The target was a helicase-associated domain-containing protein from Sinomonas atrocyanea, possibly a single domain of it: MNRDLHTRFGRDITGLPALRQQGEQEFAARANELSAFMRERDRAPEAAAAHDAAEARLGSWLDGQRAADRRGRLSPHRADALQGVLGRGWSSAR

The starting binder was a nanobody of 113 residues, numbered sequentially along the chain: DVQLVESGGGLVQPGGSLRLSCAASESISRFLALAWYRQGPGEQRELVAVIYSNGGTNYADSVKGRFTISRDNAKNMVYLLMSNLRPEDTAVYYCNRNVNAPWGQGTQVTVSS

Modelled complex:
């Protein structure tokens, strides 16, 4: 109950260790998927990948990170990690 | 396919220090994120610390200021330096690249007088 409720509302709710830990765990997992994708494909994943649901999900996640960064809502350590993989200007979606 | 083997646990008194090591079977430079988790008796496994390839880190609130995660890509090692240990830090500690990867055996840390 408590954990599920916090997760559903949790993006901007702070101070609860379980919500912050789950969010960071999820980010780390997706970041590793992104790094693997870029190593294998030499490009960023695309949300519009019609024939690859896994790529589409990863691309949609990345677009969410880009939007968060543009709005100043992405923590510095996450932005720095993604810049390290994707390069400068990574959040300037085209 | 990548094995991560934890070591360095032991029995320590409150206030003491330990350094945990995580040896990887392949180059860890391929992983953007590497992390330490822990599971205490009857508890769920929790993220303790994460380190990213660019050196950025994040820590559980319960260990901030006391634990330091580091990585040595040349030696394929991840470390967790634990200081000012408390009884509630007693747990099996695990190193992993994500929660969906196979878990190692872990290393037991016991903090007791």
């Amino acid at each position: 109950m408590n954990r599920d409720l916090h997760t559903r509302f949790g993006r901007d709710i702070t101070g609860l260790p379980a919500l912050r830990q789950q969010g960071e765990q999820e980010f780390a997992a997706r970041a590793n998927e992104l790094s693997a994708f870029m190593r294998e494909r030499d490009r960023a994943p695309e949300a519009a990948a019609a024939h690859d649901a896994a790529e589409a999900r990863l691309g949609s996640w990345l677009d969410g990170q880009r939007a968060a960064d543009r709005r100043g809502r992405l923590s510095p350590h996450r932005a720095d990690a993604l810049q390290g993989v994707l390069g400068r200007g990574w959040s300037s979606a085209r | 396919d990548v094995q991560l083997v934890e070591s360095g646990g032991g029995l320590v008194q409150p206030g003491g220090s330990l350094r945990l090591s995580c040896a990887a079977s392949e180059s860890i430079s391929r992983f953007l994120a590497l992390a330490w988790y822990r599971q205490g008796p009857g508890e769920q496994r929790e993220l303790v610390a994460v380190i990213y390839s660019n050196g950025g880190t994040n820590y559980a609130d319960s260990v901030k200021g006391r634990f330091t995660i580091s990585r040595d890509n040349a030696k394929n090692m991840v470390y967790l330096l634990m200081s000012n240990l408390r009884p509630e830090d007693t747990a099996v500690y695990y190193c992993n690249r994500n929660v969906n990867a196979p878990w190692g055996q872990g290393t037991q840390v016991t903090v007791s007088s």

The site lay on the target's helices, mainly from Gln21 to Arg39 and from His77 to Val85. The nanobody met it with all three CDR loops and several framework residues. All structures and effects on binding came from a model's predictions, and none was measured. Each trial made one replacement in the working design, the best so far, and was compared with it.

V99P, in CDR3, came out ahead in the prediction and entered the working design. Val99 had packed against the target's Gln25, whereas proline only grazed it, so the contacts did not explain the gain.

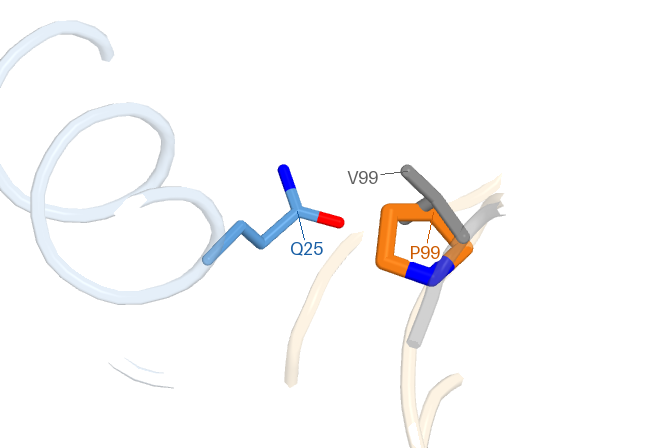
V99P beside the target's Gln25, with the old side chain in gray, the new one in orange and target residues in blue. In every panel, a dashed line is a polar contact in that particular model; the text counts only contacts that most of the models share.

Y52S, in CDR2, was predicted to bind far worse. Tyr52 had hydrogen-bonded to the target's Glu24 and packed against Phe27, Ala28, His77 and Ala81, spanning both parts of the site. With serine, the model could not place the binder reliably. Serine kept a hydroxyl but presumably lacked the reach and ring surface to do either job.

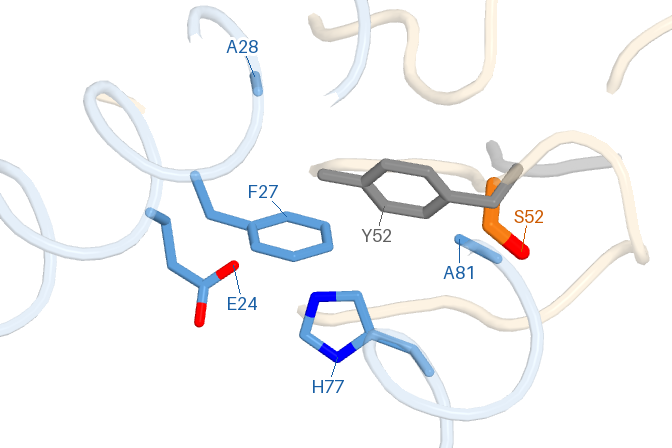
Y52S with the target's Glu24, Phe27, Ala28, His77 and Ala81.

L32F, in CDR1, was predicted to destabilize the complex severely. Leu32 had rested on the target's Ala31 and Val85 while its backbone hydrogen-bonded to Asn32. The variant had no dependable binding arrangement. Phenylalanine is also hydrophobic, so its larger, rigid ring was the likely problem.

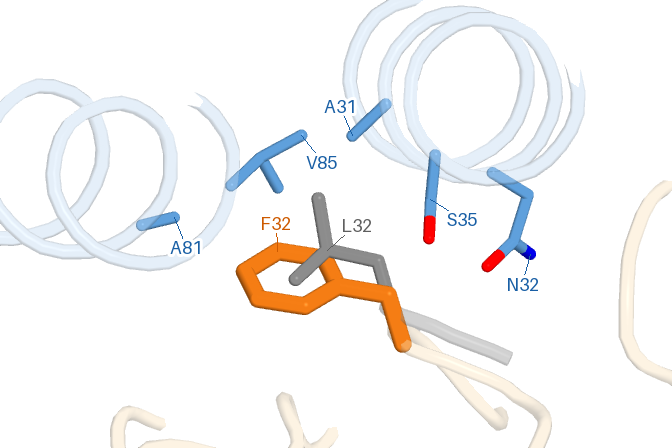
L32F with the target's Ala31, Asn32, Ser35, Ala81 and Val85.

A33E, at the next CDR1 position, came out far behind in the prediction. The methyl group of Ala33 had lain against the target's Ala28, and its backbone also bonded to Asn32. Glutamate left the binder's placement uncertain, probably because a long, charged side chain could not fit so close an approach.

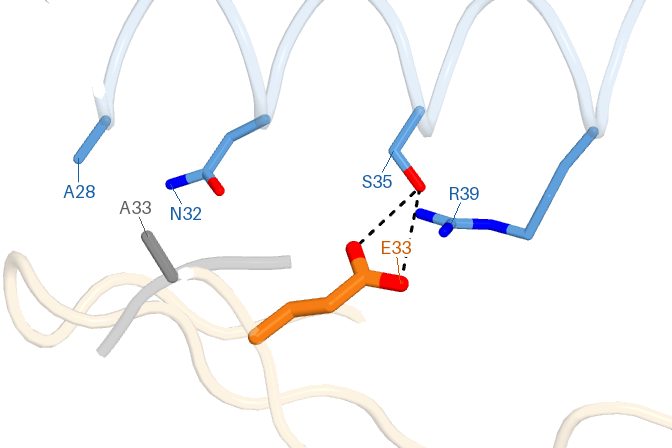
A33E with the target's Ala28, Asn32, Ser35 and Arg39.

With A33M, the binder was predicted to bind much more weakly, and again no trustworthy complex emerged. Methionine is uncharged and might have suited the target's Ala28 chemically. Its failure alongside glutamate suggested that size was the shared obstacle.

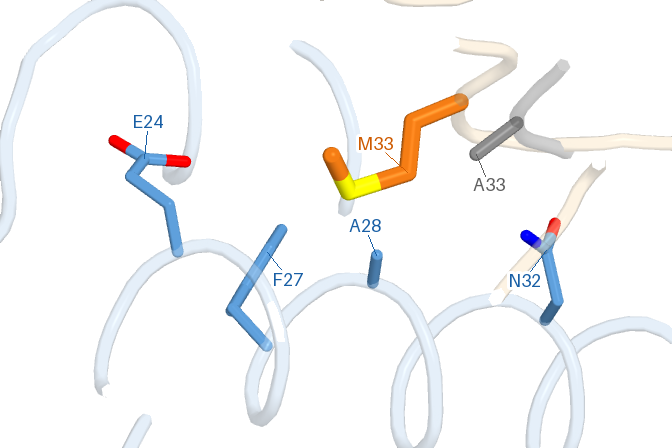
A33M with the target's Glu24, Phe27, Ala28 and Asn32.

G56D, in CDR2, was predicted to be very harmful. Gly56 had made no consistent contact with the target, yet the aspartate variant could not be positioned with confidence. Lost contacts could not account for this. The loop may have needed a backbone shape that favors glycine, or the new charge may have been repelled by the target's Asp80.

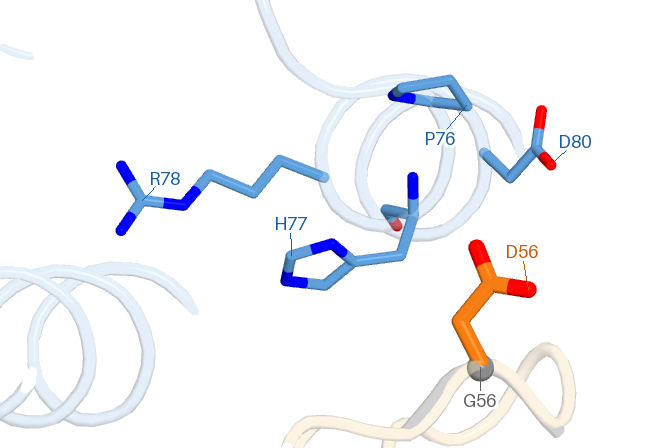
G56D, laid onto the earlier design's pose, with the target's Pro76, His77, Arg78 and Asp80.

N54R, also in CDR2, was predicted to bind much more tightly and was carried forward. Asn54 had simply packed against the target's Asp80. Arginine kept that contact, formed a salt bridge with the aspartate, hydrogen-bonded to its backbone and reached Gly84. A positive side chain suited this acidic spot, although the comparison could not separate the value of the new bonds from that of removing asparagine.

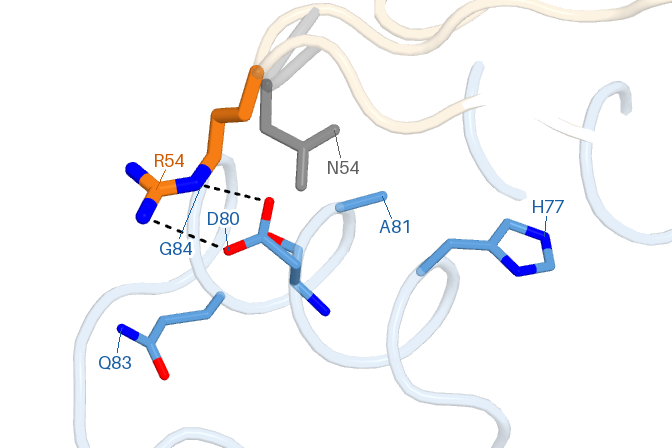
N54R with the target's His77, Asp80, Ala81, Gln83 and Gly84.

V50I, in CDR2, came out behind in the prediction. Valine had packed on the target's Glu24, and isoleucine touched Ala28 as well, but neighboring contacts shifted. The binder's Glu46 lost a hydrogen bond to the target's Gln21, Leu47 traded its packing on Glu24 for Gln21, and Asn58 left His77. The extra bulk may have nudged the surfaces out of register.

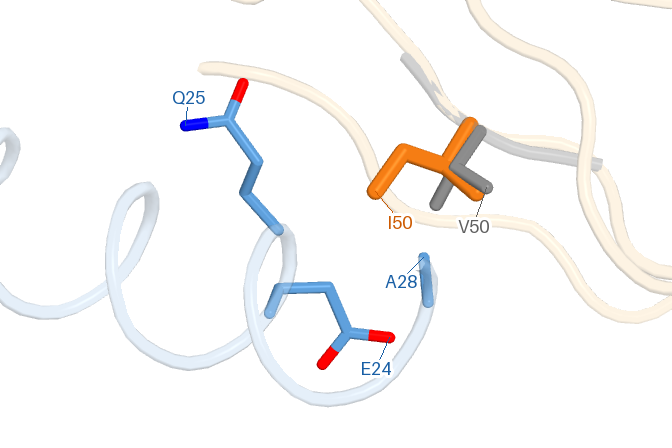
V50I with the target's Glu24, Gln25 and Ala28.

L32F was tried again, now alongside Arg54, and was predicted to bind far worse. Leucine's fit against the target's Ala31 and Val85 once more gave way to an unresolved placement. The gain in CDR2 had not offset the apparent crowding in CDR1.

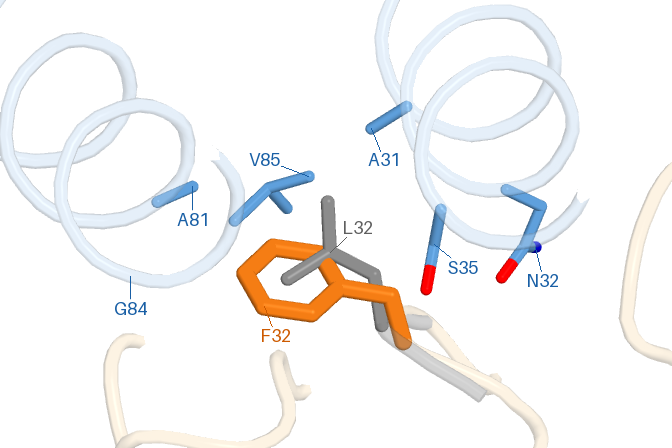
L32F with the target's Ala31, Asn32, Ser35, Ala81, Gly84 and Val85.

N58F, in CDR2, was predicted to stabilize the complex and joined the working design. Asparagine had packed on the target's Glu24 and His77, whereas phenylalanine lay against Gln21 and Glu24. The binder's Leu47 also gained packing on Gln21, while Val50 drew back from Glu24. The ring plausibly covered the carbon stems of these polar target residues better than asparagine had.

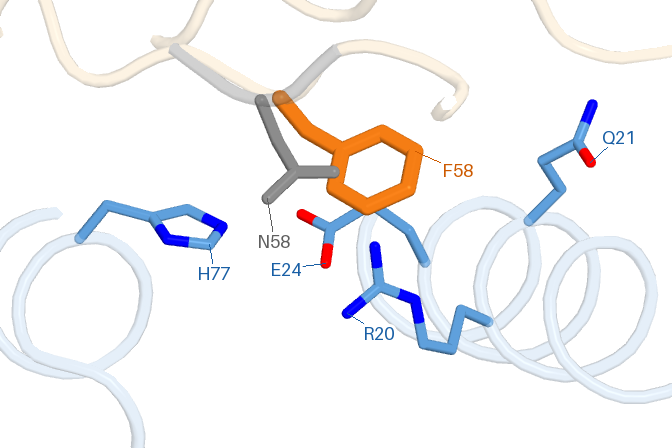
N58F with the target's Arg20, Gln21, Glu24 and His77.

N98S, in CDR3, made no real difference to predicted binding and was not kept. Asn98 had packed on the target's Ala29, which the shorter serine scarcely reached. That contact therefore seemed to contribute little.

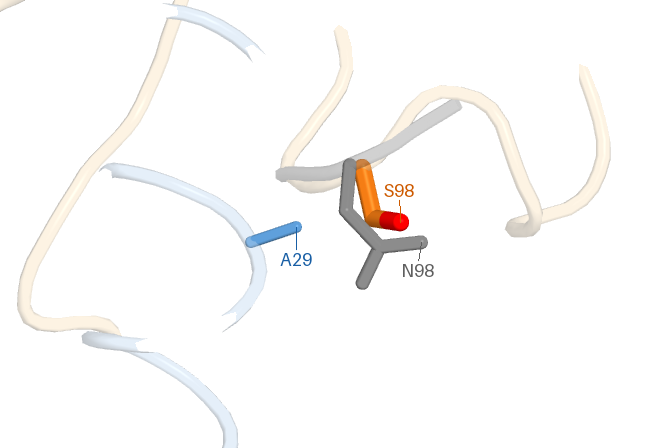
N98S beside the target's Ala29.

V50T was predicted to be harmless, but with no gain, valine stayed. Both side chains only brushed the target's Glu24 and Ala28. Threonine is a polar near-match for valine's shape, so together with the isoleucine result this suggested that size mattered more here than polarity.

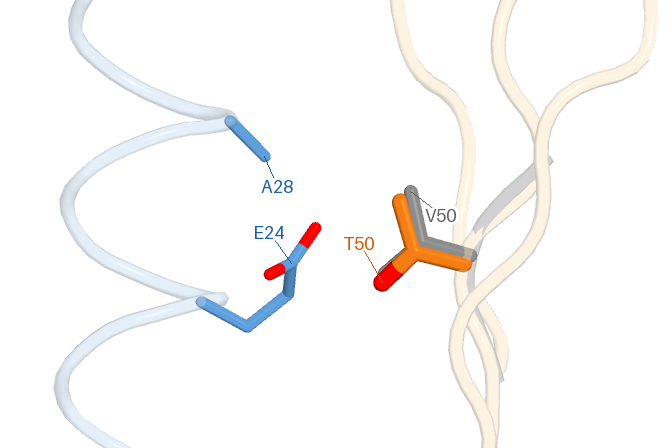
V50T with the target's Glu24 and Ala28.

L32V came out level in the prediction, and leucine was retained. Valine preserved the packing on the target's Ala31 and Val85 and the backbone bond to Asn32, while the binder's Phe31 gained contact with Asn32. This patch appeared to accept a smaller aliphatic side chain much more readily than an aromatic one.

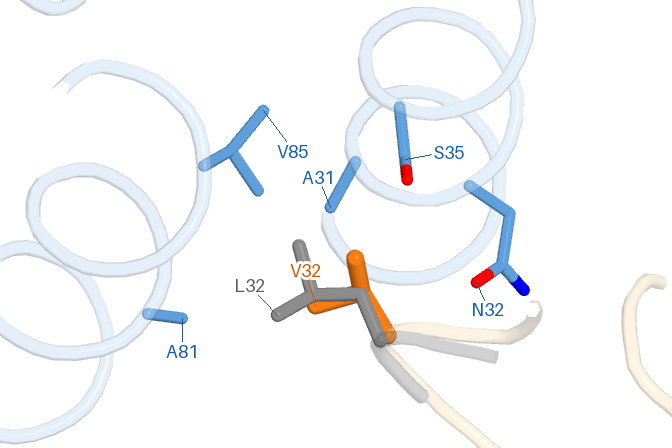
L32V with the target's Ala31, Asn32, Ser35, Ala81 and Val85.

T57S, in CDR2, was predicted to bind about equally well and was set aside. Threonine and serine each had only marginal contact with the target's His77, so removing a methyl group changed little at the interface.

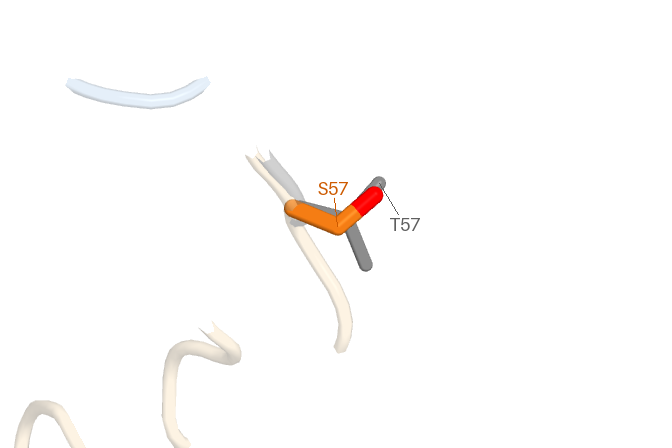
T57S, with no target residue close enough to be drawn.

P99Q left predicted binding essentially unchanged, so proline remained. Pro99 by now packed on the target's Gln25, and glutamine did the same. Since a flexible, polar residue served equally well, the earlier gain over valine could not be credited to proline's rigidity alone.

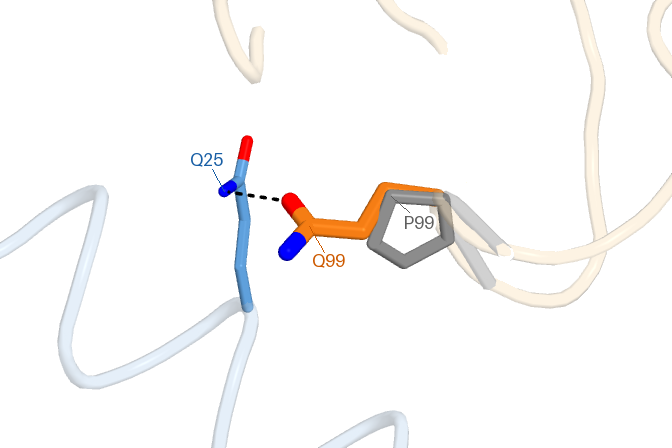
P99Q beside the target's Gln25.

F31Y, in CDR1, was predicted to be neither helpful nor harmful and was not adopted. Either ring only skimmed the target's Asn32, and the added hydroxyl found no hydrogen-bond partner on the target.

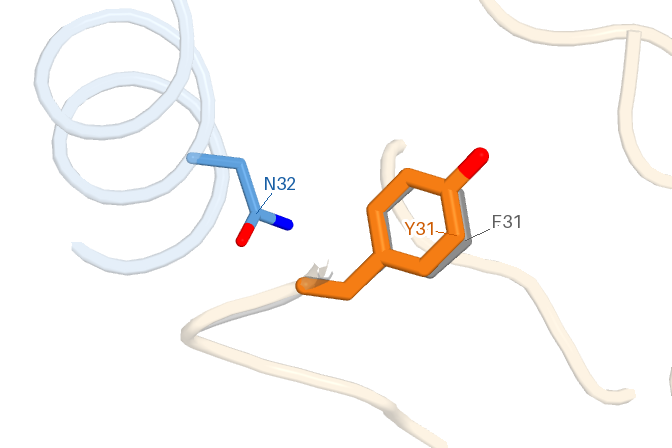
F31Y beside the target's Asn32.

R54T came out about even in the prediction, and arginine stayed. Threonine still packed on the target's Asp80 but gave up the salt bridge, the backbone hydrogen bond and the Gly84 contact, while the binder's Leu32 gained packing on Ala81. The salt bridge was thus dispensable in this design, which by now carried Phe58. The contacts did not fully explain why arginine had so outperformed asparagine yet only matched threonine.

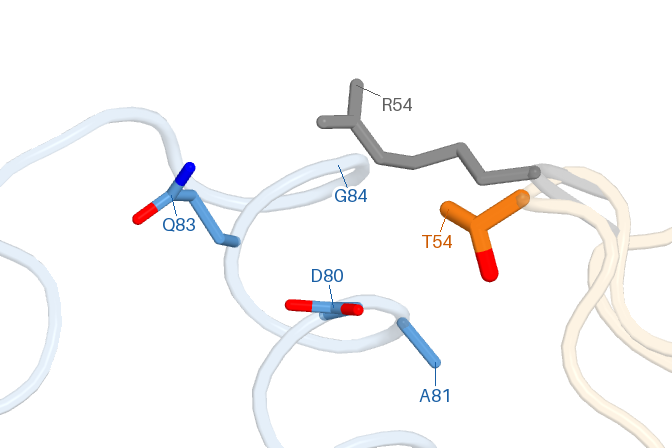
R54T with the target's Asp80, Ala81, Gln83 and Gly84.

The best design overall was N54R/N58F/V99P, which had a confidently modelled interface and was predicted to bind far better than the start: DVQLVESGGGLVQPGGSLRLSCAASESISRFLALAWYRQGPGEQRELVAVIYSRGGTFYADSVKGRFTISRDNAKNMVYLLMSNLRPEDTAVYYCNRNPNAPWGQGTQVTVSS

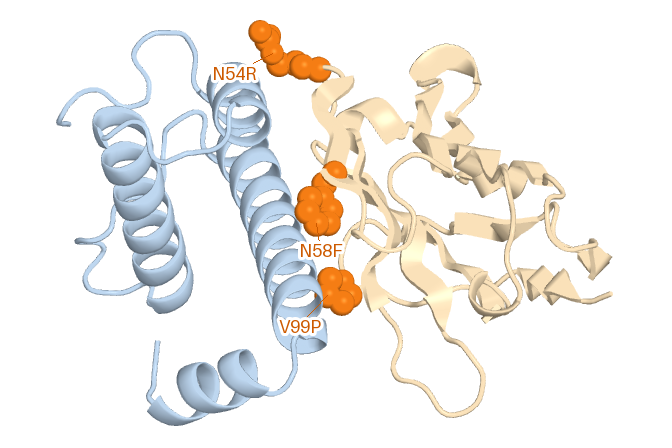
The whole final complex, with the target in pale blue, the binder in pale orange and the side chains that differ from the start as orange spheres.

The predictions favored a close fit of CDR1 against the target's Ala28, Ala31 and Val85, with alanine at binder position 33 and leucine or valine at 32. The backbones of both residues, and of Arg97, bonded to the target's Asn32. In CDR2 they favored tyrosine at 52 to bridge the two parts of the site, phenylalanine at 58 over the target's Gln21 and Glu24, and glycine at 56. Position 54, facing Asp80, did well with arginine or threonine, and position 99, facing Gln25, with proline or glutamine.

The binder's framework also carried part of the modelled interface, though it was never varied. Tyr37, Glu46, Leu47 and Ala60 lay along the target's stretch from Gln21 to Gln25, and Asp61 formed a salt bridge with Arg20. Binder positions 31, 57 and 98 tolerated conservative replacements, as did 50 when its size was preserved. The predictions argued against added bulk at 32, 33 or 50, against trading the ring at 52 for a small side chain, and against aspartate at 56.